Researcher: How can a small protein cover an exposed, largely hydrophobic helical surface while accommodating the polar groups at its rim? That is the problem at this site on KhpA, a bacterial RNA-binding protein.

The target sequence is: MQAFLEYVVKGLVHHPEAITITPVEREGTTIYELRLHPEDVGKVIGRQGMTINAIRSLLVAGSAKKGLRCSLEIVEDKPAR

The starting 80-residue minibinder is: SRETERKLKDVVKNLIAAKEDDIVEISDEARSVIMNLYKAALKGKKSFLKKKAEVPKKLKPSYAPIIIVLIAILQHVLDE

Predicted starting complex, target first:
Amino acid sequence: MQAFLEYVVKGLVHHPEAITITPVEREGTTIYELRLHPEDVGKVIGRQGMTINAIRSLLVAGSAKKGLRCSLEIVEDKPAR
Amino acid sequence: SRETERKLKDVVKNLIAAKEDDIVEISDEARSVIMNLYKAALKGKKSFLKKKAEVPKKLKPSYAPIIIVLIAILQHVLDE
């Protein structure tokens, strides 16, 4: 699942080298925490959230095929800034 | 523009390869829609936007998300 997310997200952004995807386990669900350059956030979200919702749909379909529960969240953990 | 054409080709190749990674199953119908969008993108941004508008709003749920992602990525490359 992580390699698929990297392909998709890196294709949408100007700063693919800033992308970090961190799997976090929460109550039987794997949450993929996506960190990316701030100027690229809108490109991943897309108009009316259509792009990120489509990515989530592909993630859910692929994880269900493997018997897993997965989700995706964009995170901004920059308190030091 | 040759770099743009290479990027467009790589996008399509990567999405088709997702089928082989067991993440997304690409039907013949989905593949046809993908190729039509790709061909339009190769002709330029105006051709792509025209073809994008012709994509039906009611795509089958089995492949609608992959088409939405493809459009977003192709648009990103062309807006370059």
């Amino acid at each position: 699942m992580q390699a698929f997310l990297e392909y998709v997200v890196k294709g949408l952004v100007h700063h693919p080298e800033a992308i970090t995807i961190t799997p976090v386990e929460r109550e039987g669900t794997t949450i993929y925490e996506l960190r990316l350059h701030p100027e690229d956030v809108g490109k991943v979200i897309g108009r009316q959230g259509m792009t990120i919702n489509a990515i989530r749909s592909l993630l859910v379909a692929g994880s269900a095929k493997k018997g897993l529960r997965c989700s995706l969240e964009i995170v901004e953990d920059k308190p030091a800034r | 523009s040759r770099e743009t054409e290479r990027k467009l080709k790589d996008v399509v190749k990567n999405l088709i390869a997702a089928k082989e990674d067991d993440i997304v199953e690409i039907s013949d119908e989905a593949r046809s829609v993908i190729m039509n969008l790709y061909k339009a993108a190769l002709k330029g941004k105006k051709s792509f936007l025209k073809k994008k508008a012709e994509v039906p709003k009611k795509l089958k749920p089995s492949y609608a998300p992959i088409i939405i992602v493809l459009i977003a990525i192709l648009q990103h490359v062309l807006d370059e």

Modeller: Every structure and binding effect discussed here is predicted by computation, not measured. The binder faces KhpA with helices 1 and 4 and a loop. Substitutions are always in the binder, and each variant is compared with the template, the best design so far.

Researcher: What do I23L, I66P and A72V do together?

Modeller: The modelled interface deteriorates sharply. Loop residue I23 originally rests on target M1 and F4, but the variant has no reliable placement. Proline may disrupt helix 4, though its effect is not isolated.

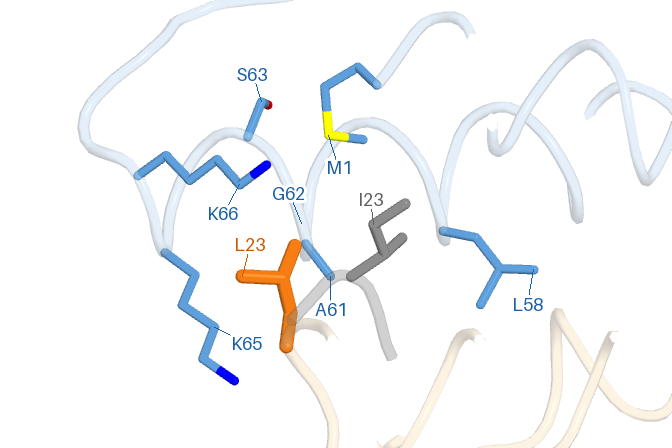
I23L is overlaid on the template's pose near target M1 and L58, with the old side chain gray, the new orange and target residues blue. Throughout, dashed lines are the polar contacts of just the one model drawn; a bond that most other predictions lack is treated as absent in the text.

Researcher: And I73L with H76N, in helix 4?

Modeller: The modelled interface improves, making this the template. L73 keeps isoleucine's contacts with target G11 and L12. N76 hydrogen-bonds to the target backbone at G11, where histidine reached L12 and V13. These contacts do not explain the gain.

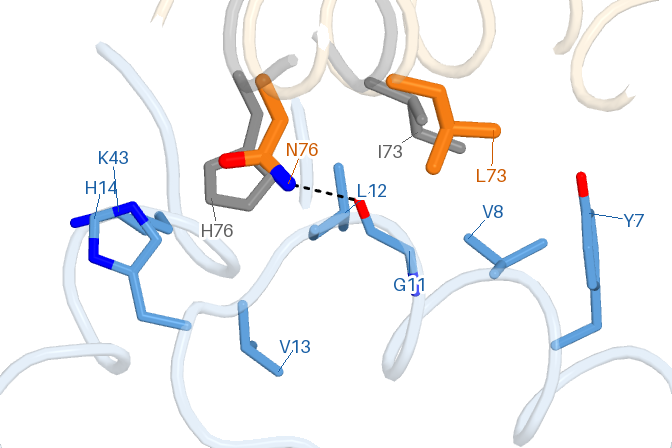
I73L and H76N are shown beside target G11, L12, V13 and H14.

Researcher: What about D10E, V11E and A72M?

Modeller: The modelled interface deteriorates badly, leaving no dependable pose. In the template, D10 and V11 graze target Y7, and A72 grazes target L12 and T51. Methionine may need more room than alanine's position offers.

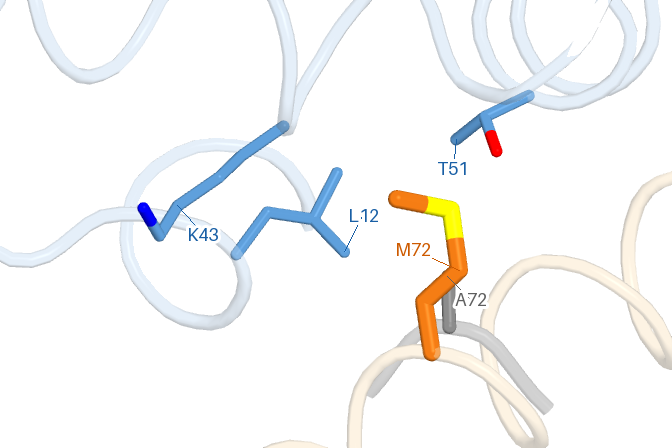
A72M is overlaid on the template's pose near target L12, K43 and T51.

Researcher: How does P65V with I68L fare?

Modeller: There is a large deterioration in the modelled interface. P65 normally sits against target A54, S57 and L58, and I68 against M50 and A54. Both replacements are nonpolar, yet the binder's placement becomes uncertain, suggesting that shape matters here.

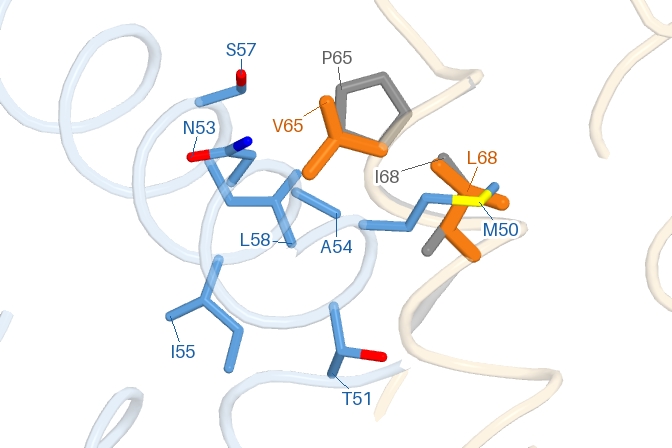
P65V and I68L are overlaid on the template's pose near target M50, A54 and L58.

Researcher: And V69W with A72S?

Modeller: The modelled interface deteriorates severely, with no trustworthy arrangement. V69 nestles among target V8, A54, I55 and L58, where tryptophan is probably too bulky. Serine also brings a hydroxyl near the target's nonpolar L12.

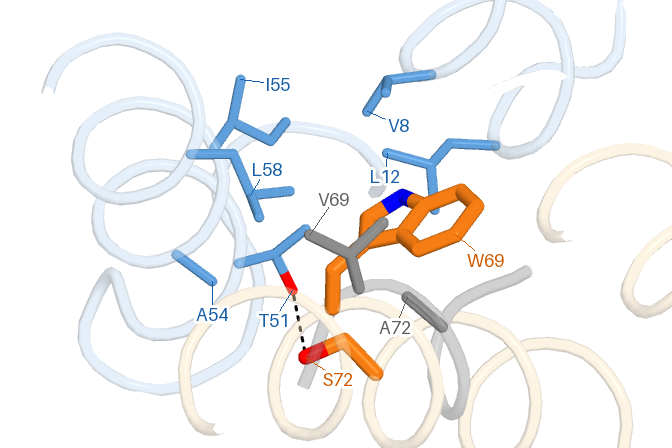
V69W and A72S are shown with target V8, L12, I55 and L58.

Researcher: What follows from I23M, P65E and I68S?

Modeller: Again the modelled interface deteriorates greatly, and the pose is unresolved. I23 has no consistent contact in this template, whereas P65 and I68 cover the target around A54. Charged or polar replacements plausibly suit that patch poorly.

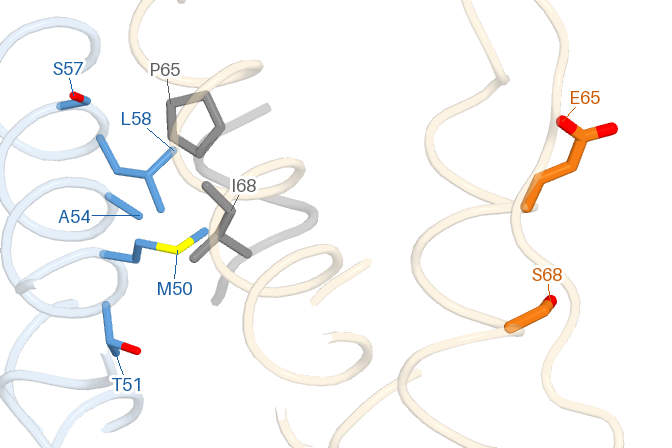
P65E and I68S are overlaid on the template's pose near target M50, A54 and S57.

Researcher: What about D22S, E25N and N76M?

Modeller: The modelled interface is essentially unchanged, so the template stays. S22 remains peripheral, and loop residue N25 gains a hydrogen bond to target K65. M76 loses asparagine's hydrogen bond but lies along target L12, V13 and H14. Gains and losses may cancel.

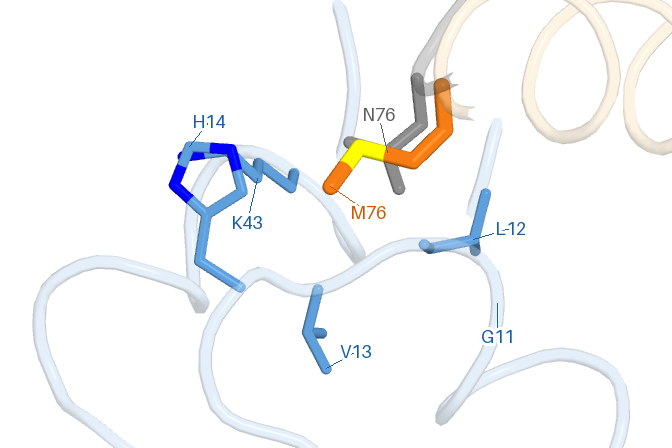
N76M is shown beside target L12, V13 and H14.

Researcher: And A72L with L73F?

Modeller: The modelled interface deteriorates steeply, without a credible pose. Both substitutions add bulk to helix 4 beside target L12, which could hold the helix away from the surface.

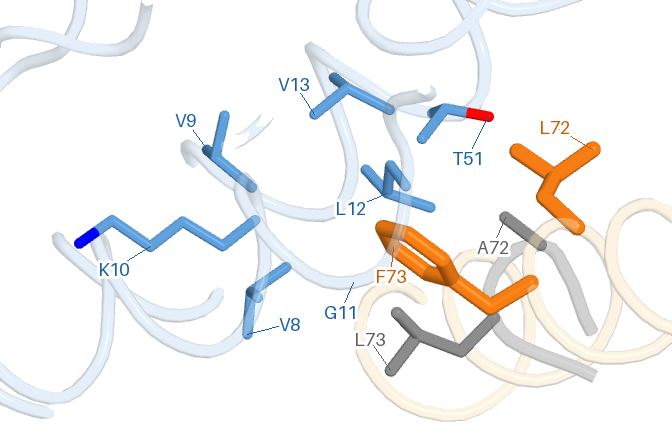
A72L and L73F are overlaid on the template's pose near target G11, L12 and T51.

Researcher: What do L15Y, K19V and I23G do?

Modeller: They improve the modelled interface and enter the template. On helix 1, L15 only brushes target F4 and V8, whereas the broader Y15 ring lies against Y7 and V8. V19 grazes target F4, and the G23 backbone hydrogen-bonds to target K65. Aromatic packing and loop flexibility may both help.

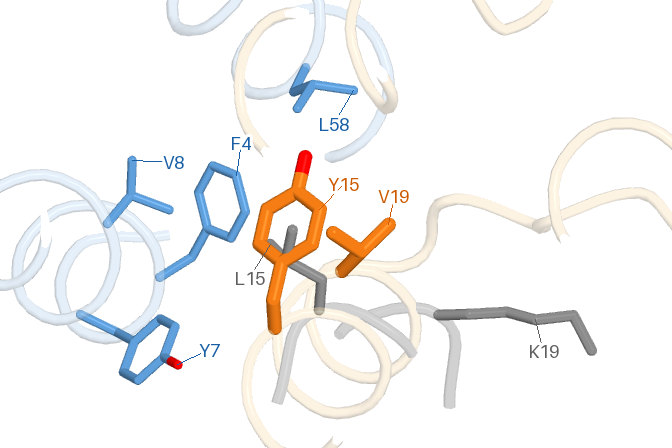
L15Y and K19V are shown with target F4, Y7 and V8.

Researcher: How about P65I with I66Q?

Modeller: The modelled interface deteriorates drastically, and no reliable pose emerges. I66 only skims target L58, so losing proline's compact fit against target A54, S57 and L58 seems the likelier cause.

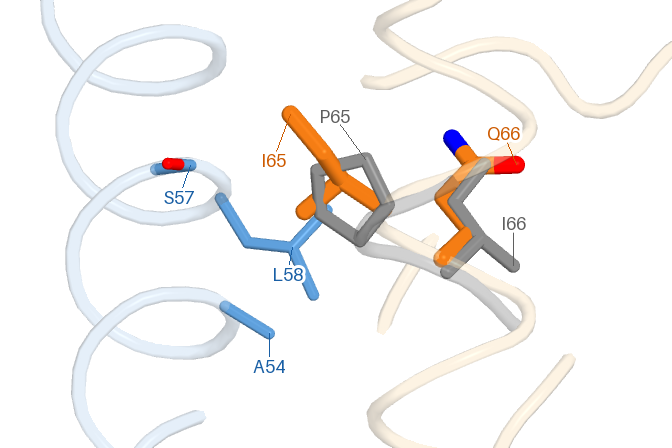
P65I and I66Q are shown with target A54, S57 and L58.

Researcher: And V24L with L73F?

Modeller: The modelled interface deteriorates. L24 extends the loop's contact from target A61 to L58 and G62, and F73 adds target Y7 and V8. However, binder Y15 and V69 both lose target V8, so the larger residues may displace existing packing.

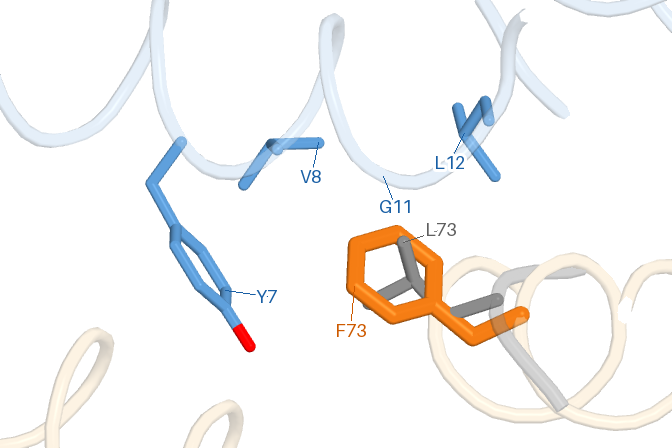
L73F is shown with target Y7, V8, G11 and L12.

Researcher: What happens with D22I and N76H?

Modeller: The modelled interface improves greatly, and this becomes the template. I22 keeps aspartate's contacts with target M1 and F4 and adds L58, replacing a charge with hydrocarbon in a nonpolar patch. H76 regains its hydrogen bonds to the backbone of target L12 and V13. Either could drive the gain, which comes despite G23 losing its hydrogen bond.

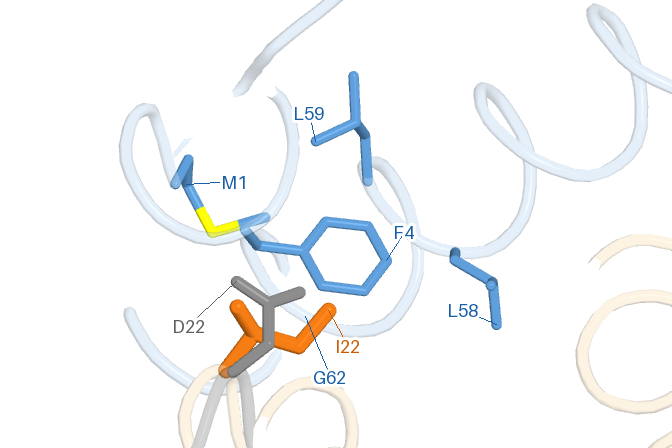
D22I is shown with target M1, F4 and L58.

Researcher: What about A72T with H76N?

Modeller: That pair makes the modelled interface deteriorate. T72 presses more closely on target L12, while N76 bonds to the target backbone at G11 and L12 but loses V13. This hints that asparagine's earlier gain came from the accompanying I73L, although no variant separates them.

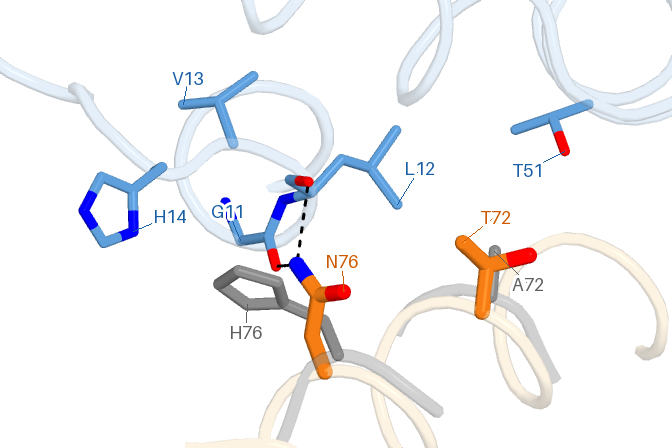
A72T and H76N are shown with target G11, L12, V13 and T51.

Researcher: And I22L, L73A and H76F?

Modeller: Here the modelled interface deteriorates. L22 retains isoleucine's partners and adds target G62, but A73 scarcely reaches target L12, and the F76 ring cannot form histidine's hydrogen bonds. Those losses probably matter more than the change at 22.

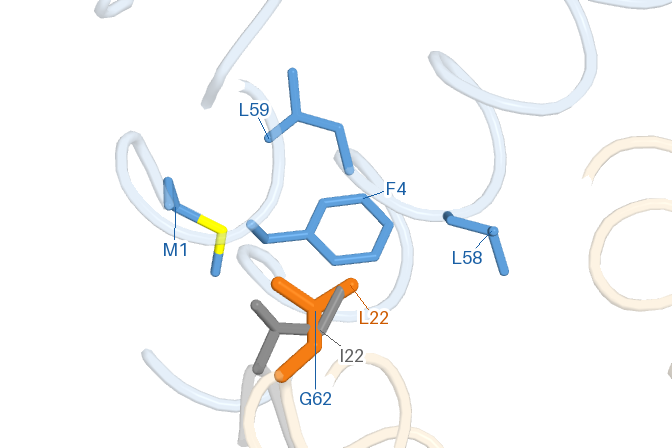
I22L is shown with target M1, F4, L58 and G62.

Researcher: How does A18R with V69W fare?

Modeller: The modelled interface deteriorates sharply. R18 keeps target F4 and adds Y7, but W69 holds only target V8, losing A54, I55 and L58. The large ring apparently cannot settle where valine does.

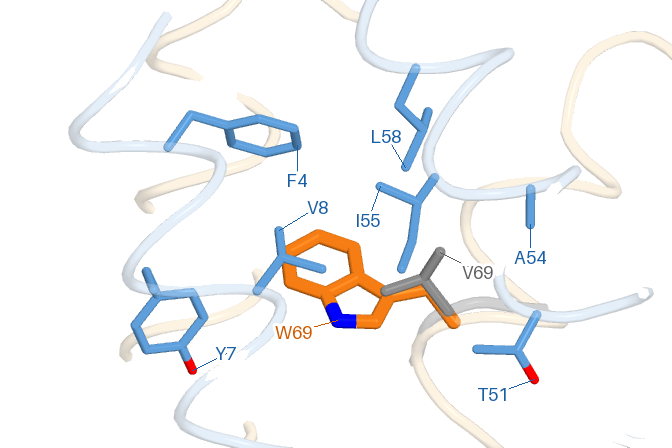
V69W is shown with target V8, A54, I55 and L58.

Researcher: And D10Y, I68M and V69M?

Modeller: The deterioration in the modelled interface is large. Y10 still only grazes target Y7. M69 gains target L12, but both methionines lose A54, and binder I22 loses target L58. Long, flexible chains may fit this surface less well than branched ones.

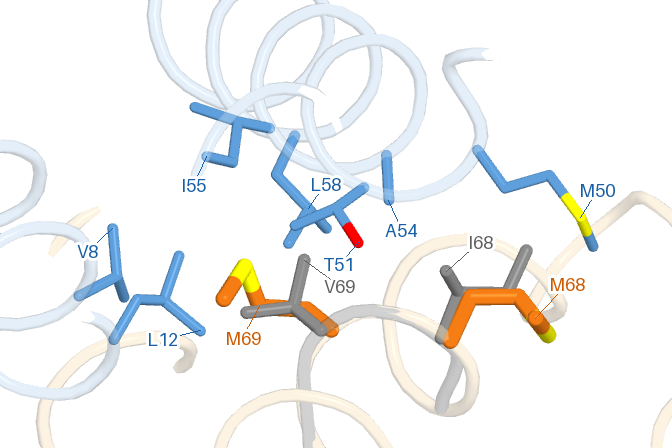
I68M and V69M are shown with target L12, M50, A54 and L58.

Researcher: Which design comes out best overall?

Modeller: The template formed by D22I and N76H, whose modelled interface is greatly improved over the start and confidently predicted. It carries L15Y, K19V, D22I, I23G and I73L, with the original H76 restored.

Its sequence is: SRETERKLKDVVKNYIAAVEDIGVEISDEARSVIMNLYKAALKGKKSFLKKKAEVPKKLKPSYAPIIIVLIALLQHVLDE

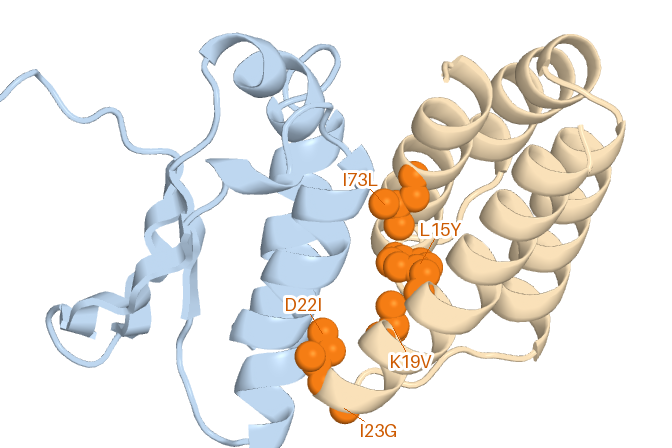
The final complex shows the target in pale blue and the binder in pale orange, with side chains that differ from the start as orange spheres.

Researcher: So what does this target want from a binder?

Modeller: The predictions favor closely fitted nonpolar packing with hydrogen bonds at the edge, though grouped substitutions leave each position's preference an inference. On helix 4, they favor compact P65 and branched I68 and V69 around target A54, a small A72, and L73 against target G11 and L12. H76 supplies a polar ring that bonds to the target backbone at L12 and V13.

On helix 1, they favor aromatic Y15 against target Y7 and V8, and aliphatic I22 against M1, F4 and L58. Binder V11 and N14 add contacts with target Y7, A18 with target F4, and loop residue V24 with target A61.

They disfavor replacing P65, putting proline at 66, enlarging 69, 72 or 73, and introducing polar groups over target A54. A larger side chain that touches more of the target can still cost its neighbours their packing.